Researcher: The target is bacterial single-stranded DNA-binding protein.

Target sequence: MYQKIVIVGRLGRDPDMRYMPDGTAVTSMNVATDRRWTDKATGQPTQETTWFRVSVWGRQAETANQYLSKGKMVLIEGHLRPDPQTGSPKMYTRQDGTMGTSFEVTAELVRFLSGREDGGGASGYDDRASSGGGGKPAAQEEDDIPF

Starting minibinder: GRKEEIEKILEYLKNYPKEAEDRYFISVYMNAKGLDDIPELFEKYENGEEFFDGLYEELKKLVEQ

Modelled complex:
Amino acid sequence: MYQKIVIVGRLGRDPDMRYMPDGTAVTSMNVATDRRWTDKATGQPTQETTWFRVSVWGRQAETANQYLSKGKMVLIEGHLRPDPQTGSPKMYTRQDGTMGTSFEVTAELVRFLSGREDGGGASGYDDRASSGGGGKPAAQEEDDIPF
Amino acid sequence: GRKEEIEKILEYLKNYPKEAEDRYFISVYMNAKGLDDIPELFEKYENGEEFFDGLYEELKKLVEQ
């Protein structure tokens, strides 16, 4: 049996890294992918965003944490990490009573792709909300990142 | 084995911070170490420091029994 997921997407915020009890580094990344098409019934452009929470281990965790930042483009090869109780994506209830899900991915390979497609990125999503450059409302960013 | 891995986690919890993101990291680590039956505890505790204190006590029980 075999499972593989390949993602090309952008980071929704800077990576976050920790050293675990056995001394191994782990980096967490929130990666978004977009699908775009024209709705046949309305003729309107339509967009669908999928968020993944990606964990990276060891040396790749350290290099990802060093070289990646919000808006950077990345290629991830890995596998889905399910909720161990259900075998499905992790489910949770937000504070406002709405349901959320989390697609968790364990990365096997991370490639840095920044500048390959457009040289820019999702930085525009952060501009109005960021505290460092005016991007402050964490609640709006948290609404965009479902976990 | 399992006891030794839990003891490493207990020592980690004594020495490290109780930030919200640490809940995710320790959950991923415990899953990787085959401690899948414990991660549900992470979802029961929502307060920062109380979460880690609760996890510490539950893991301590497992090692002692």

Modeller: All structures and binding effects here are computed, with a model scoring each interface, rather than measured.

Researcher: How does a candidate with the binder replacements F25Y and E43L fare?

Modeller: F25, on helix 2, lies against target D16, R18, M20, V26 and S28, while loop residue E43 sits near the like-charged target D83. The pair underperforms the starting design in silico, so the start remains our reference, the best design so far. No reliable binding arrangement emerges, and the two effects cannot be separated.

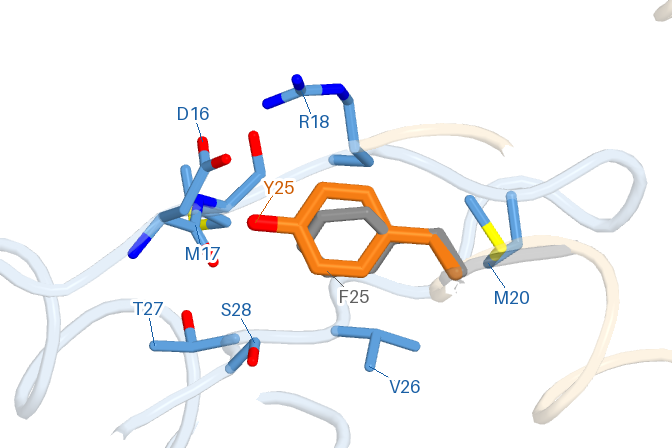
F25Y overlaid on the earlier pose near target R18, M20 and V26, with the old side chain gray, the new one orange and target residues blue. Throughout, dashed lines are the polar contacts of just the one model drawn; the text counts only contacts that most of the models share.

Researcher: What about Y29I, a turn along helix 2?

Modeller: The tyrosine contacts target M20, P21, D22 and W57. This candidate is predicted to bind worse, and its placement is uncertain. A short, branched isoleucine probably cannot span the surface that the ring covers.

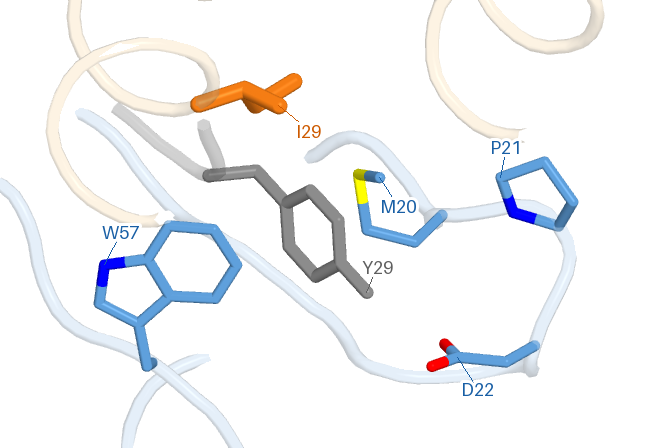
Y29I beside target M20, P21, D22 and W57.

Researcher: And E19Q together with F25D?

Modeller: Loop residue E19 grazes target R18, and F25 covers the patch around target M20 and V26. The combination is inferior by the score, with no dependable pose. Putting a small charged group where the ring was may cost nonpolar contact, though E19Q could contribute.

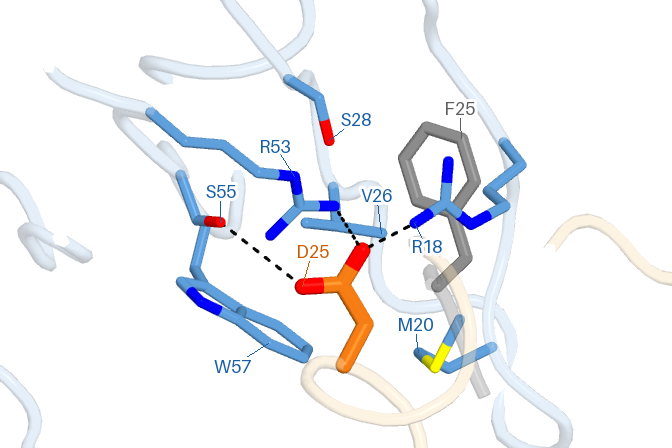
F25D with target R18, M20, V26 and R53.

Researcher: What does K44H do?

Modeller: K44 lies in a binder loop and has no lasting contact with the target. The candidate outperforms the reference in silico and takes its place. Histidine makes no stable contact either, so the contacts do not explain the gain.

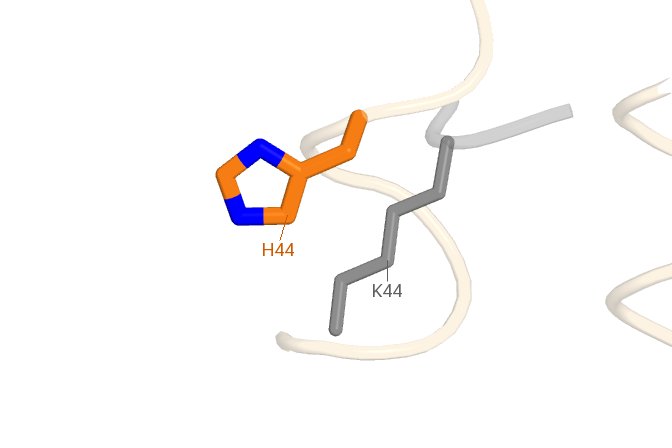
K44H, with no target residue near enough to draw.

Researcher: With H44 in place, how does Y29W compare?

Modeller: In this reference, Y29 touches target M20, P21, D22 and W57 and hydrogen-bonds to the D22 backbone. Weaker binding is predicted for tryptophan, and the complex is poorly defined. The larger ring may fit badly, and it cannot put a donor where tyrosine holds its hydroxyl.

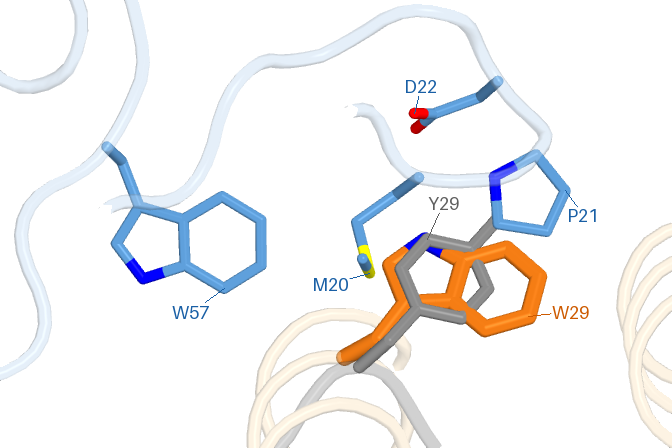
Y29W among target M20, P21, D22 and W57.

Researcher: Suppose I9M, F25Q and I26D come together.

Modeller: I9 on helix 1 and I26 on helix 2 each brush target P21, while F25 rests on the target strands around R18, M20 and V26. This candidate is predicted to bind far worse and cannot be placed reliably. Making the face of helix 2 more polar plausibly removes hydrophobic packing, but no replacement can be singled out.

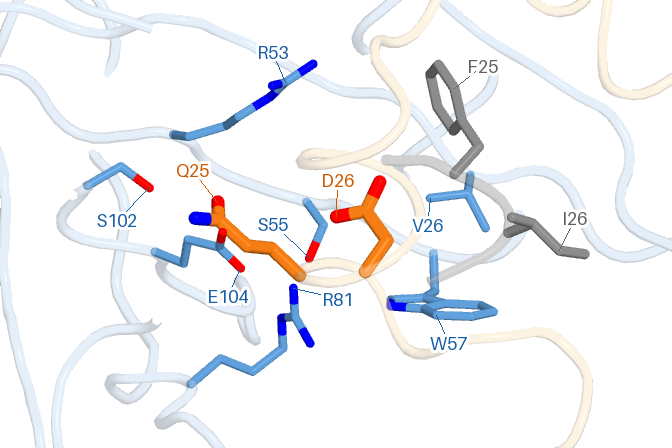
F25Q and I26D overlaid on the earlier pose, with target V26, R53 and W57.

Researcher: And I26F by itself?

Modeller: I26 makes only glancing contact with target P21. Phenylalanine underperforms by a large margin in silico, leaving no trustworthy pose. That light contact hardly explains the drop, though a bulky ring might crowd the target loop or disturb the binder's own packing.

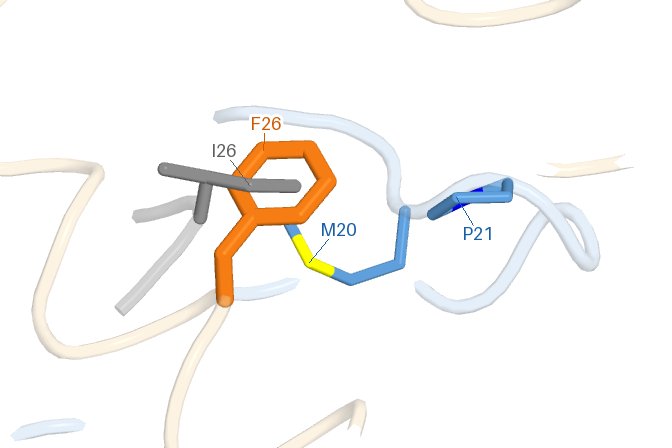
I26F next to target M20 and P21.

Researcher: What happens with Y29F?

Modeller: It removes only the hydroxyl from the tyrosine that meets target M20, P21 and W57 and bonds to the target's D22 backbone. By the score, it is inferior to the reference. The bound arrangement is uncertain, but the comparison suggests that the hydroxyl matters, perhaps through that hydrogen bond.

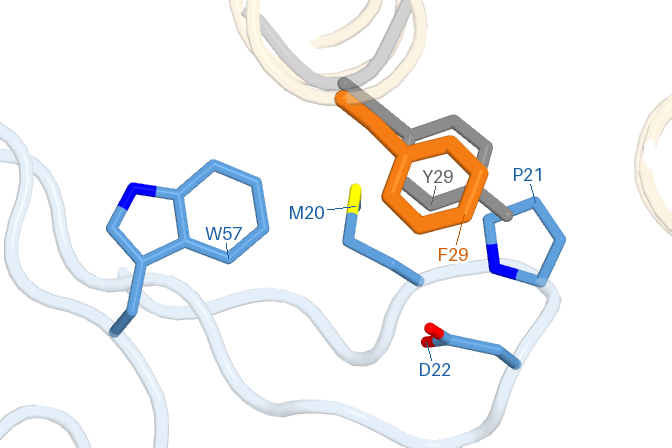
Y29F with target M20, P21, D22 and W57.

Researcher: How about D36L and D37L on helix 3?

Modeller: D36 sits against target P84, and D37 skims target Q85. The candidate is predicted to bind much more weakly, with no well-defined pose. These positions may need polar side chains because they stay partly exposed to water, or the aspartates may stabilize the start of their helix.

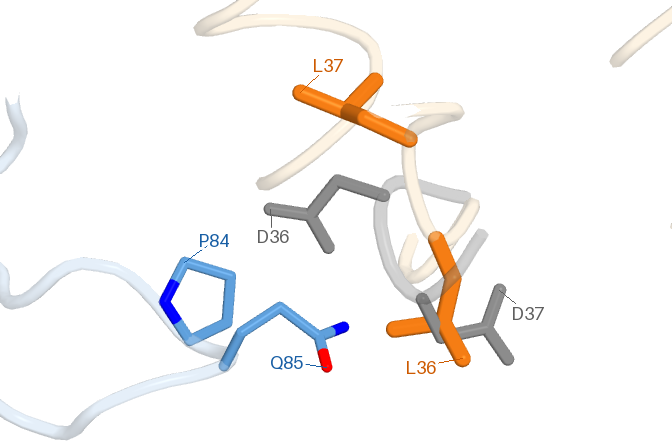
D36L and D37L near target P84 and Q85.

Researcher: What does F25Y do without E43L?

Modeller: Here F25 contacts target D16, M17, R18, M20, V26, T27 and S28. Tyrosine alone underperforms the reference in silico, and its contacts cannot be assigned with confidence. The site may have no room or partner for a hydroxyl, a reading consistent with the candidates carrying polar aspartate or glutamine there.

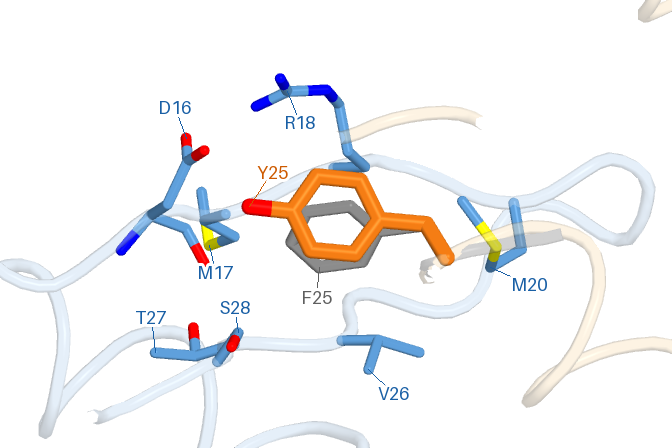
F25Y overlaid on the earlier pose, with target D16, R18, M20, V26 and S28.

Researcher: What comes of pairing K8L with V28L?

Modeller: K8 on helix 1 just reaches target P21, and V28 on helix 2 leans on target W57. The pair is predicted to bind more tightly and joins H44 in the reference. L8 settles against target P21 and D22, and L28 reaches target R81 as well as W57, although F25 loses touch with target M17 and T27. The leucines probably extend the packing at the edges, but their shares are unknown.

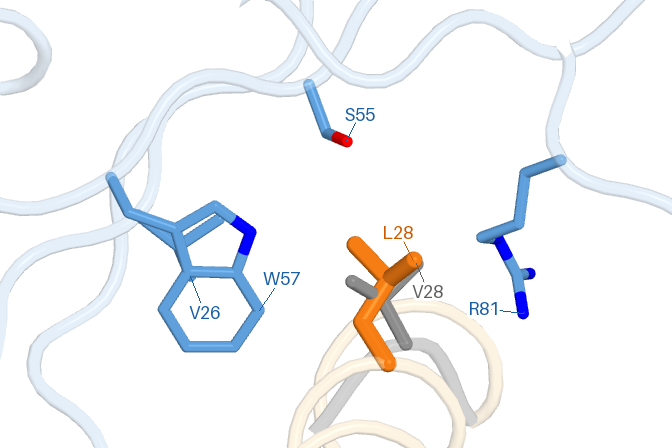
V28L with target V26, S55, W57 and R81.

Researcher: How does E43Q compare with that reference?

Modeller: E43 now has no persistent target partner. The score is essentially unchanged, so the replacement is not kept. Glutamine finds no partner either, suggesting that this charge matters little.

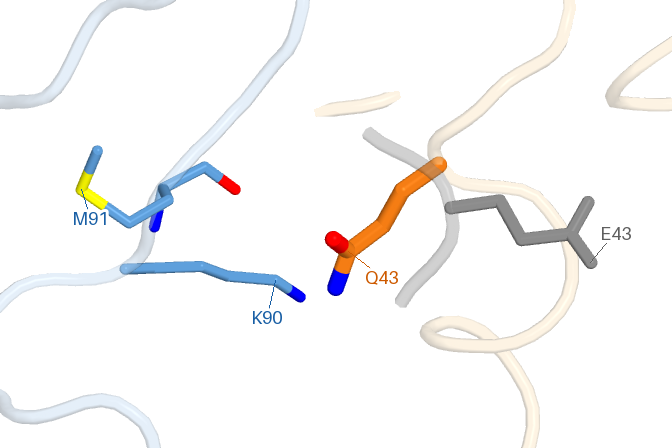
E43Q near target K90 and M91, with the earlier binder overlaid on the new pose.

Researcher: And E46P, another loop replacement?

Modeller: E46 also lacks a stable target contact. Predicted binding is about the same, and the reference stands. Proline adds no lasting contact, and the loop apparently tolerates its restricted backbone.

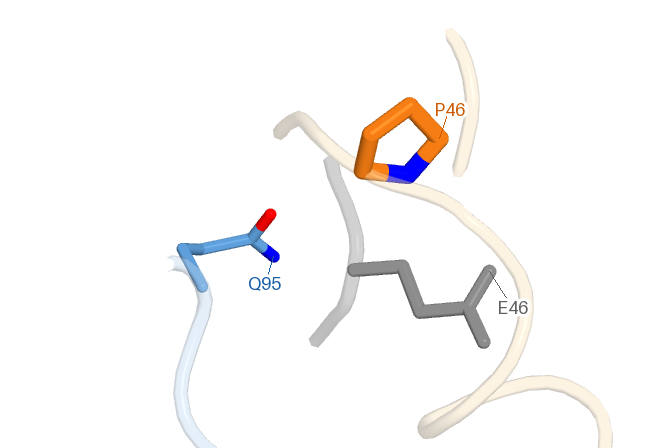
E46P near target Q95, with the earlier binder overlaid on the new pose.

Researcher: What about S27K, N31E and E40R together?

Modeller: On helix 2, S27 has no regular partner and N31 lightly touches target R81 and P84. E40 on helix 3 makes no sustained target contact. This candidate is superior by the score and becomes the reference. E31 forms salt bridges with target R81 and K90 and lies against P84. R40 forms a salt bridge with target D83 and contacts Q85, while K27 stays unengaged. Matching the charges of this target loop is the likely benefit, although no replacement is isolated.

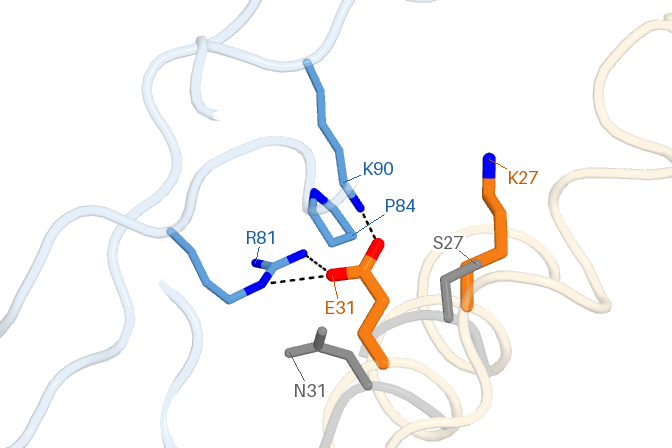
N31E and S27K with target R81, P84 and K90.

Researcher: How do E19T and D22N fare?

Modeller: Binder E19 now has no consistent target contact, and binder D22, on helix 2, forms a salt bridge with target R18. Better binding is predicted, so both are carried forward. N22 hydrogen-bonds to target R18, T19 remains without a partner, and binder Y12 gains contact with target Y19. A neutral amide may hold the arginine at a lower cost in shedding water, but T19 could also help indirectly.

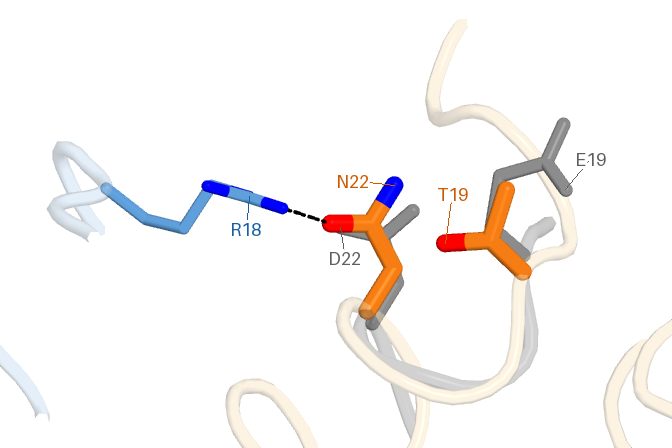
Binder D22N and E19T with target R18.

Researcher: What is the effect of L13I with A32Y?

Modeller: L13 on helix 1 does not steadily engage the target, while A32 on helix 2 sits against target W57. In silico, the pair underperforms the reference by a wide margin. I13 remains uninvolved, Y32 contacts target T24 and W57, and binder E46 picks up target Y92. However, binder Y12 loses target Y19, and E31 loses target P84 and its salt bridge to K90. The large tyrosine may wedge the binder out of position, though I13 could also alter its core.

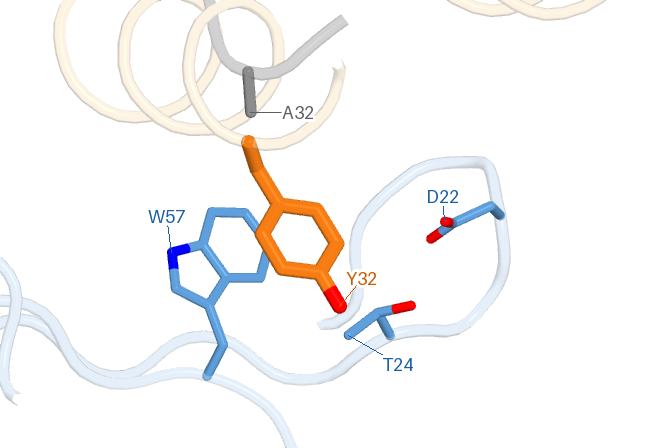
A32Y beside target D22, T24 and W57.

Researcher: And Y12F combined with Y29E?

Modeller: Y12, on helix 1, lies along target Y19, M20 and P21 and hydrogen-bonds to the Y19 backbone. Y29 meets target M20, P21, D22 and W57. This candidate is far inferior by the score and has no reliable pose. Phenylalanine lacks the hydroxyl, while glutamate gives up a ring and could repel target D22. Either or both may be responsible.

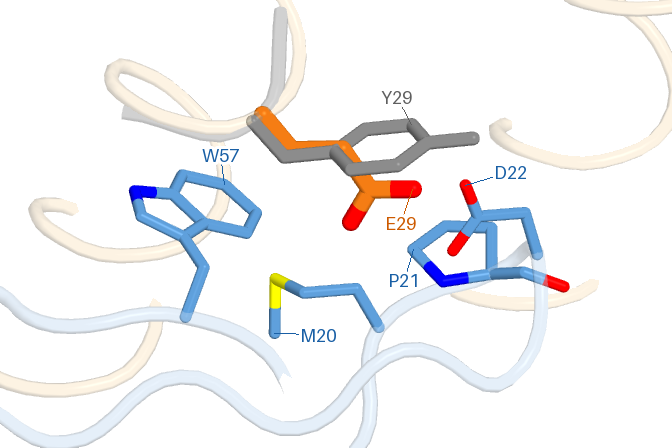
Y29E overlaid on the earlier pose, with target M20, P21, D22 and W57.

Researcher: Which design is best overall?

Modeller: The one carrying K8L, E19T, D22N, S27K, V28L, N31E, E40R and K44H. It is predicted to bind far better than the start, with a confidently modelled interface.

Final sequence: GRKEEIELILEYLKNYPKTAENRYFIKLYMEAKGLDDIPRLFEHYENGEEFFDGLYEELKKLVEQ

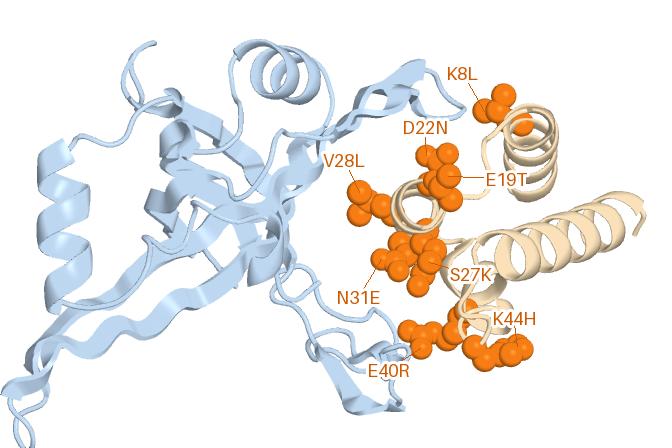
The final complex, with the target pale blue, the binder pale orange and side chains that differ from the start as orange spheres.

Researcher: What does this target want from a binder?

Modeller: The predictions favor an aromatic center on helix 2: phenylalanine at binder position 25, over target R18, M20 and V26, and tyrosine at 29, spanning target M20, P21, D22 and W57. Even close relatives score worse at both. Around them, the best design sets L8, I9 and Y12 against target P21, with Y12 also bonding to the target's Y19 backbone, and L28 and a small A32 against target W57.

At the rim, the predictions favor complementary polar groups: glutamate at binder 31 for target R81 and K90, arginine at 40 for target D83 and Q85, and asparagine at 22 for target R18. Those preferences, like the leucines, come from combined replacements. Binder K33 keeps its salt bridge with target D22.

The predictions argue against polar replacements at binder 25, phenylalanine at 26 and loss of the tyrosine at 29. Less directly, they also disfavor bulk at 32 and leucines in place of the aspartates at 36 and 37.